# Designing a Minibinder for the Strands of CcmA

How does a small protein hold on to a surface made mostly of β-strands? Backbone hydrogen bonds can pair one strand with another, but almost any sequence offers those. The side chains must also fit a mixture of greasy, polar and charged neighbors.

The target here is the cell shape determination protein CcmA from a Halobacteriovoraceae bacterium, possibly just one domain of it. All structures and all effects on binding come from computation, not experiment.

Target sequence: MKESDFKSLNFTLLGKNSEYEGDLRISGDTVVNCRVKGTLTILDGAKLTLEREAFVEGSIYCQDIEIFGEVKGSISASGSMTVRASGRVSGIINAQNLSVYPGALLNIEGKAQDQTVS

Starting binder: GKEFYFKNVQIQMKGTINMSFKEFTKRIAIAIKQAEKKYGKKKKEYEVRINEKGNFEVYDAKSGKKLEELSEEDFKELEQ

Modelled complex:
Amino acid sequence: MKESDFKSLNFTLLGKNSEYEGDLRISGDTVVNCRVKGTLTILDGAKLTLEREAFVEGSIYCQDIEIFGEVKGSISASGSMTVRASGRVSGIINAQNLSVYPGALLNIEGKAQDQTVS
Amino acid sequence: GKEFYFKNVQIQMKGTINMSFKEFTKRIAIAIKQAEKKYGKKKKEYEVRINEKGNFEVYDAKSGKKLEELSEEDFKELEQ
């Protein structure tokens, strides 16, 4: 990665050994590797990655999300959701596309259209 | 049509799923409804597992007994 590319990169890391509570609105690609309680909103269609030590309790709003850590609450992804082998998700999830890998655990609620009425 | 709600469905992944979220939730709903049809509608004691073939297995959460296994072909028939 050239230095000029790095300067234009809109990137945020919430590293381990930190804790956040409240409403977080972040622009650009974001990596979380810590505990977050409250609302996490990723702006501008950027990607959210929850690393293995991430624990988010509350609501997540984003476009694309990749989950190695744990989420309790809700996820509203306007694009794709990927839950990796270590990922643990409980609550209400919504996405356009879903990729879930062996080892992942989900405890979810949702709804589907009943196909018996047309 | 009417909406089918599912709540507290535990899902263990033994294989990979890559599909639209709408299709995924529909398949979960179908799998639970099939189990409810045979074993009763009052309980949310089912656990879903996606095996290495990509089939949706339904288990009795308390006993660990396998109740159903639905393949891609099964879903094509049940979604009609």

The 80-residue binder meets the site mainly through three strands and its first helix. Each variant is made from the best design so far and compared with it. Edits are always to the binder, and every target residue mentioned is numbered 81 or higher.

## F21M

Q: What happens when methionine replaces Phe21 in the binder's first helix?

A: The modelled interface improves. Like the ring, Met21 touches target Ile93, Asn94 and Ala95 and keeps a backbone hydrogen bond with Gln96, but it also reaches Met81 and Leu98. Its flexible chain probably adapts better to this largely hydrophobic patch. F21M is carried forward.

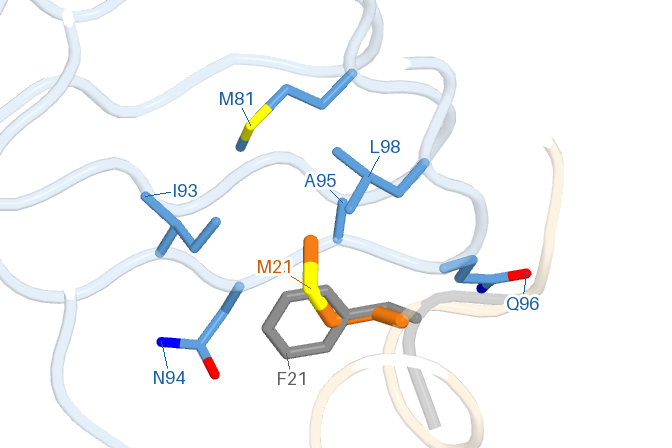
F21M, with the old side chain in gray, the new one in orange, and target residues including Met81, Ile93 and Leu98 in blue. These views use one predicted model apiece and draw its polar contacts as dashes; only those that persist from model to model count as bonds in the text.

## F24Y

Q: Can Phe24, in the same helix, take a hydroxyl group?

A: F24Y is predicted to be strongly deleterious. Phe24 rests against target Leu98 and Leu106, while the tyrosine variant yields no reliable bound structure. Burying a polar group between leucines may be the cost. Phe24 stays.

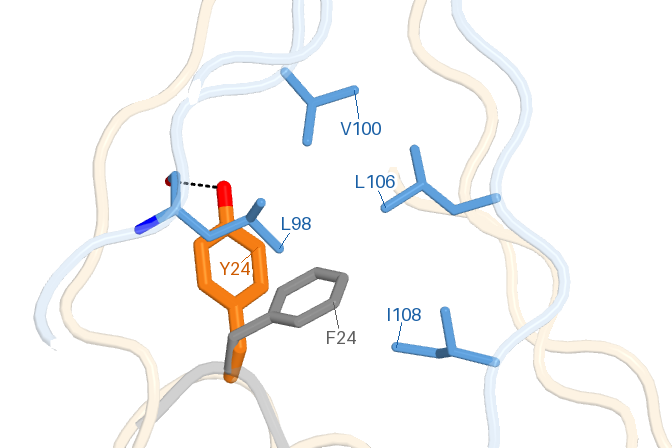
F24Y beside target Leu98, Val100, Leu106 and Ile108.

## N18Q

Q: Does a longer amide matter in the binder's third strand?

A: N18Q is predicted to be neutral. Asn18 hydrogen-bonds to target Ser99, whereas Gln18 leans against that serine and bonds to Tyr101. The trade appears even, and Asn18 remains.

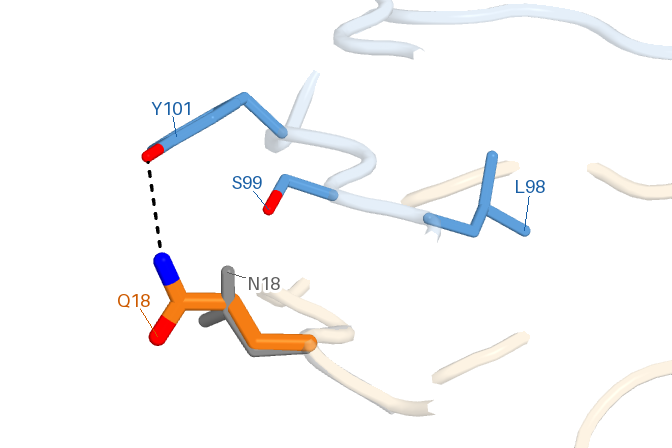
N18Q near target Ser99 and Tyr101.

## K2E, I11F and E79D

Q: How does the binder respond to K2E near its start, I11F in its second strand and E79D in its second helix?

A: The modelled interface deteriorates sharply. Glu2 brings negative charge close to target Asp114. Phe11 gains Val100 but lacks the isoleucine's Ile108 contact and backbone bond to Leu106, and nearby Met13 loses Pro102 and Ala104. Position 79 hardly meets the target either way. Repulsion and disturbed strand pairing could both contribute, and the set is discarded.

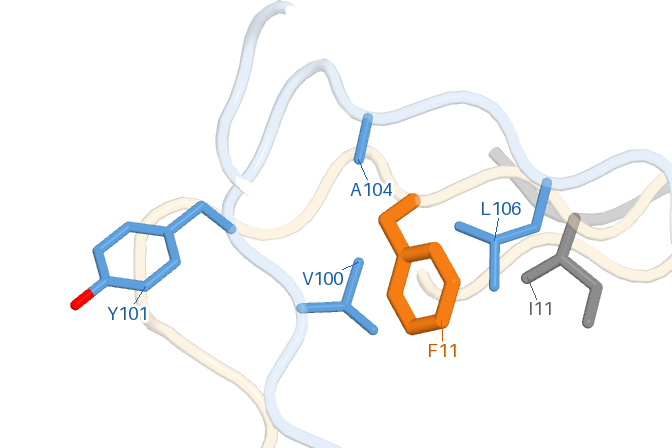
I11F near target Val100 and Leu106, with the old binder laid onto the new pose.

## V9L, G15Y and T16F

Q: What about enlarging Val9 in the second strand, along with loop residues Gly15 and Thr16?

A: This combination is computed to be unfavorable. Leu9 keeps the backbone bond to target Ile108, Tyr15 only grazes the surface, and Phe16 adds Ser99 to the threonine's Tyr101 contact. Meanwhile, binder Gln12, Met13 and Phe24 lose Leu105, Pro102 and Leu106, respectively. The added bulk may unsettle the fit, and none of it is kept.

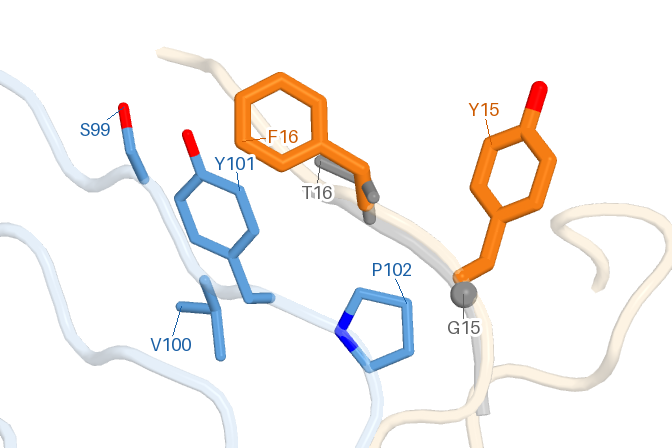
T16F and G15Y beside target Ser99, Val100, Tyr101 and Pro102.

## F6M, M19P and L78A

Q: What follows from F6M in the first strand, M19P in the third and L78A in the second helix?

A: Together they are predicted to weaken binding greatly, and no dependable complex emerges. Phe6 normally covers target Ile108 through Gly110, Met19 pairs its backbone with Leu98, and Leu78 just brushes Thr116. Proline lacks the backbone NH used in strand pairing, making it a suspect, though the edits cannot be separated. All are dropped.

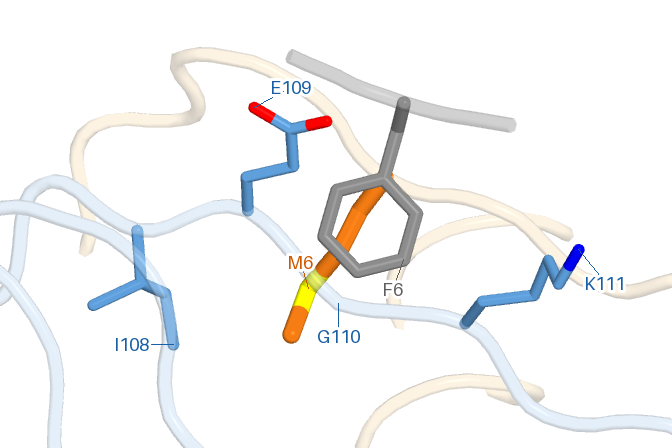
F6M beside target Ile108, Glu109, Gly110 and Lys111.

## E3Q

Q: What does removing the charge from Glu3 in the first strand do?

A: The computed effect is negligible. Gln3 gives up the salt bridge to target Lys111 but still lies against it, which suggests the charge pair contributes little. Glu3 is retained.

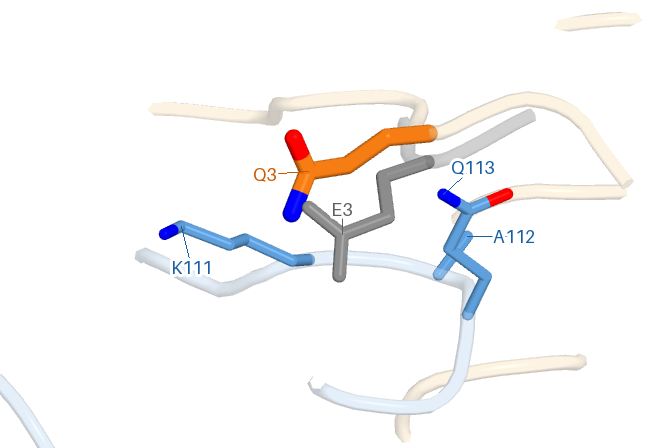
E3Q next to target Lys111.

## F6T

Q: How does threonine, a common strand residue, fare in place of Phe6?

A: F6T is computed to be highly unfavorable. Thr6 keeps the backbone bond with target Gly110 and adds a side-chain bond to that backbone, but loses the ring's contact with Ile108, Glu109 and Gly110. Glycine leaves room that a broad ring can fill and threonine presumably cannot. Phe6 stays.

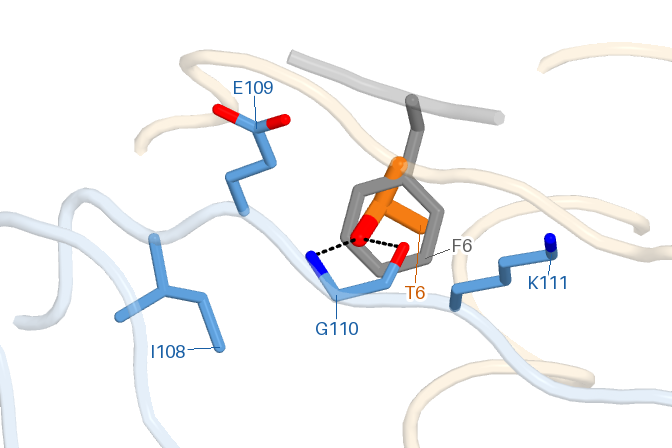
F6T over target Ile108, Glu109 and Gly110.

## F6Y, M13E and T16F

Q: And if F6Y joins M13E in the second strand and T16F in the next loop?

A: A large loss of binding is predicted. Tyr6 preserves the ring's contacts and adds target Lys111, while Phe16 adds Pro102. Glu13, however, touches Leu105 instead of the methionine's Val100, Pro102 and Ala104, and loses the backbone bond to Ala104. Binder Asn8 and Ile11 also let go of Ile108. A charge in a nonpolar spot is one plausible cause, and the variant is set aside.

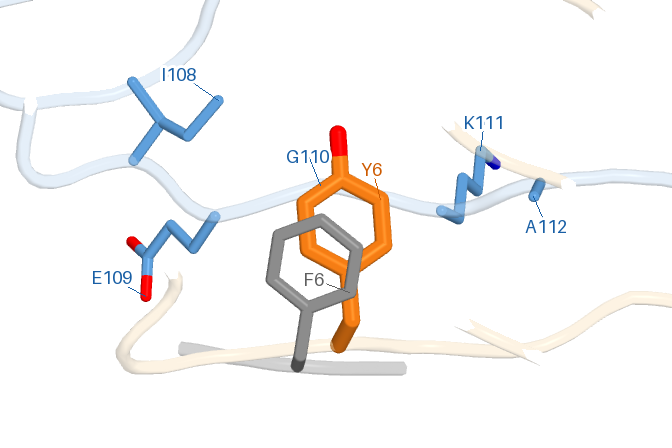
F6Y along target residues Ile108 through Ala112.

## Y5S, N8L and I11F

Q: What comes of Y5S in the first strand, N8L in the following loop and I11F?

A: The set is predicted to be severely deleterious. Ser5 scarcely reaches target Lys111, where the tyrosine rested, and Leu8 touches Asn107. Positions 8 and 9 lose their backbone bonds to Ile108, and Phe11 again loses its bond to Leu106. Strand pairing seems to fray, so these edits go no further.

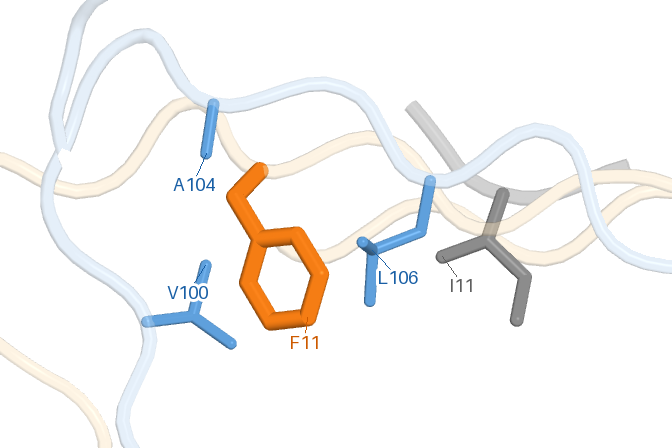
I11F beside target Val100, Ala104 and Leu106, with the old binder overlaid on the new pose.

## K7V

Q: Can valine stand in for Lys7 in the loop after the first strand?

A: K7V is predicted to weaken binding substantially. Both residues touch target Glu109, so the contacts do not explain the result. Lost charge complementarity or a strained turn is possible. Lys7 remains.

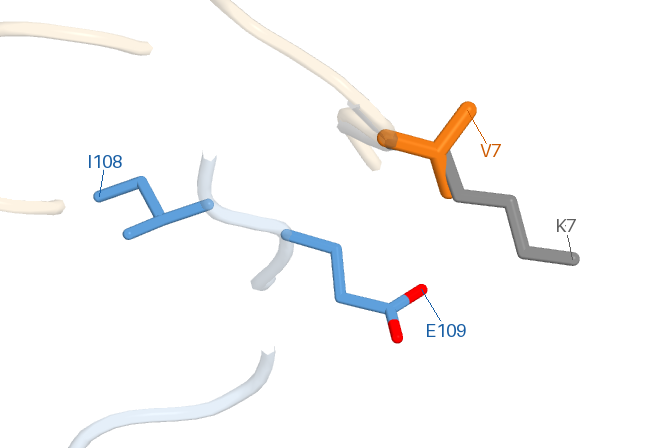
K7V near target Ile108 and Glu109.

## Q12D, M13I and F24M

Q: How do Q12D and M13I in the second strand combine with F24M in the helix?

A: The modelled interface deteriorates badly. Asp12 still touches target Leu105, but Ile13 holds only Val100 with its side chain, giving up Pro102 and Ala104. Met24 keeps Leu98 and loses Leu106. Thinner hydrophobic coverage may be responsible, and nothing is adopted.

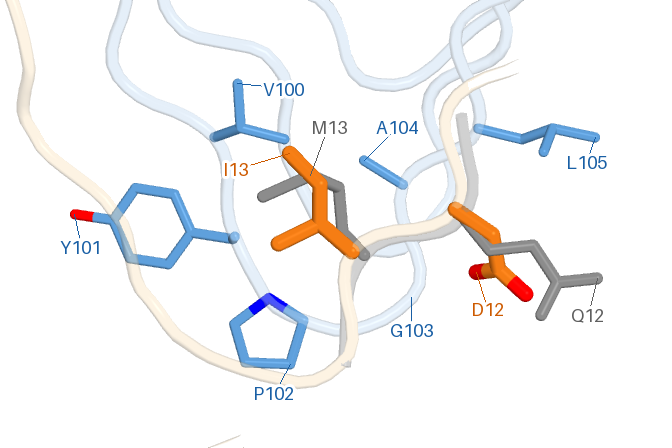
M13I and Q12D along target residues Val100 through Leu105.

## M13V, M21F and T25F

Q: What if Met13 becomes valine while helix positions 21 and 25 become phenylalanine?

A: The trio is computed to be very unfavorable. Phe25 reaches target Ile93, Ile108 and Gly110, where threonine offered little. Yet Val13 loses Pro102 and Ala104, and Phe21 loses Met81, reversing an edit that helped alone. The new contacts apparently fail to compensate, and the variant is dropped.

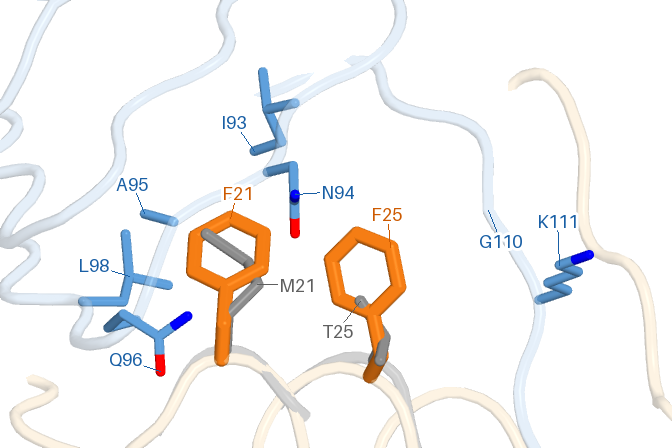
M21F and T25F near target Ile93, Ala95, Leu98 and Gly110.

## F4Y, N8R and T25V

Q: What is the effect of F4Y in the first strand, N8R in the loop and T25V in the helix?

A: These edits are predicted to strengthen binding. Tyr4 adds a hydrogen bond to target Asp114 and contact with Ala112. Arg8 trades a backbone bond to Ile108 for side-chain contact with Asn107 and Ile108. Val25 settles against Gly110, Lys111 and Ala112, which threonine at most skimmed, and binder Lys26 gains a salt bridge to Asp114. No single edit can be credited, and all three are carried forward.

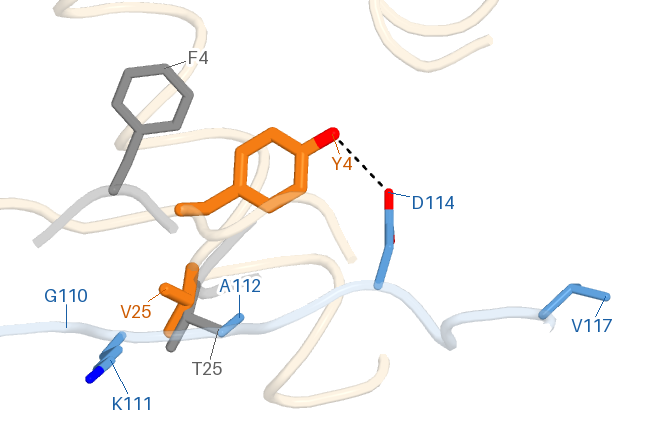
F4Y and T25V near target Gly110, Lys111, Ala112 and Asp114.

## K2R

Q: Does arginine differ from lysine near the start of the binder?

A: The modelled interface is essentially unchanged. Both residues are positive and bond to target Asp114 through the backbone, so the swap probably alters little. Lys2 is kept.

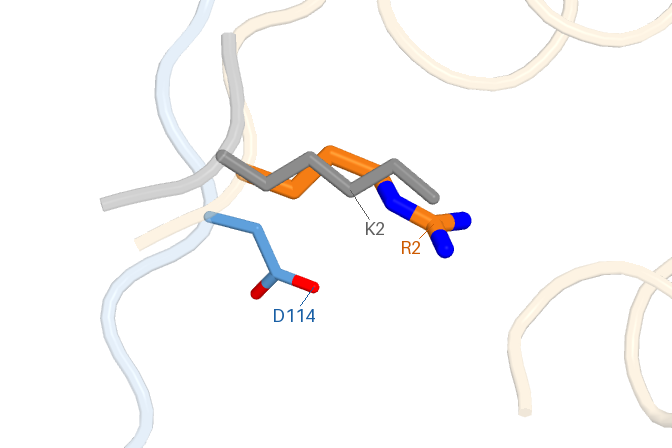
K2R beside target Asp114.

## M21Y, K22H and K26I

Q: How does the first helix respond to M21Y, K22H and K26I together?

A: The net effect is predicted to be neutral. Tyr21 loses target Met81 and Leu98 but hydrogen-bonds to the backbone of Ile93. His22 keeps the lysine's bond to Gln113 and adds contact with Ala112, while Ile26 forfeits the Asp114 salt bridge. Gains and losses may cancel, and the best design so far stands.

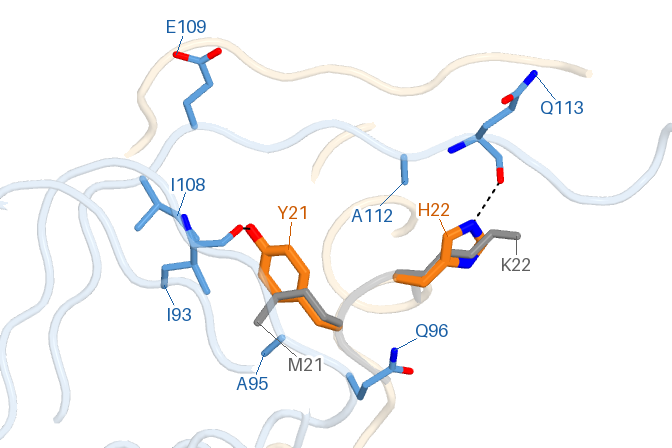
M21Y and K22H near target Ile93, Ala95, Ala112 and Gln113.

## What CcmA asks of a binder

The best design overall carries F4Y, N8R, F21M and T25V, and is predicted to bind far better than the starting one.

Final binder: GKEYYFKRVQIQMKGTINMSMKEFVKRIAIAIKQAEKKYGKKKKEYEVRINEKGNFEVYDAKSGKKLEELSEEDFKELEQ

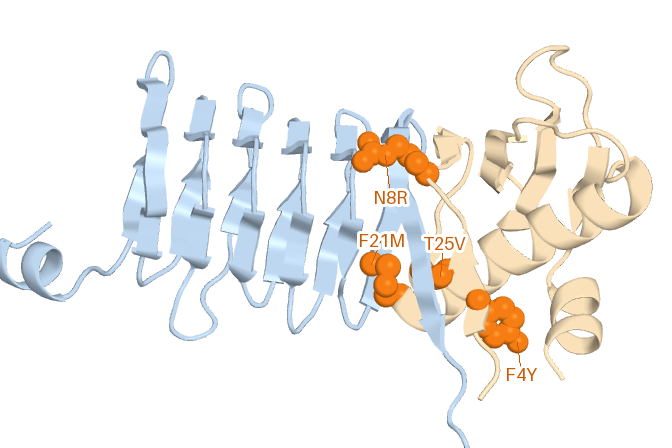
The final complex, with the target in pale blue, the binder in pale orange and the changed side chains as orange spheres.

The predictions favor backbone pairing along the target, from Gln96 to Asp114, supported by well-fitted hydrophobic side chains. Single edits point to phenylalanine at binder position 6 over target Gly110, phenylalanine at 24 against Leu98 and Leu106, and methionine at 21 near Met81 and Ile93. They also favor lysine over valine at 7, while positions 2, 3 and 18 tolerate conservative swaps.

With less certainty, combined edits favor Ile11 beside target Ile108, an unbranched Met13 reaching Val100 and Ala104, and Tyr4, Arg8 and Val25 as a group. The predictions argue against a small polar residue at 6 or a hydroxyl on the ring at 24. More tentatively, they discourage a ring at 11, proline in a pairing strand, and negative charge at 13 or next to target Asp114.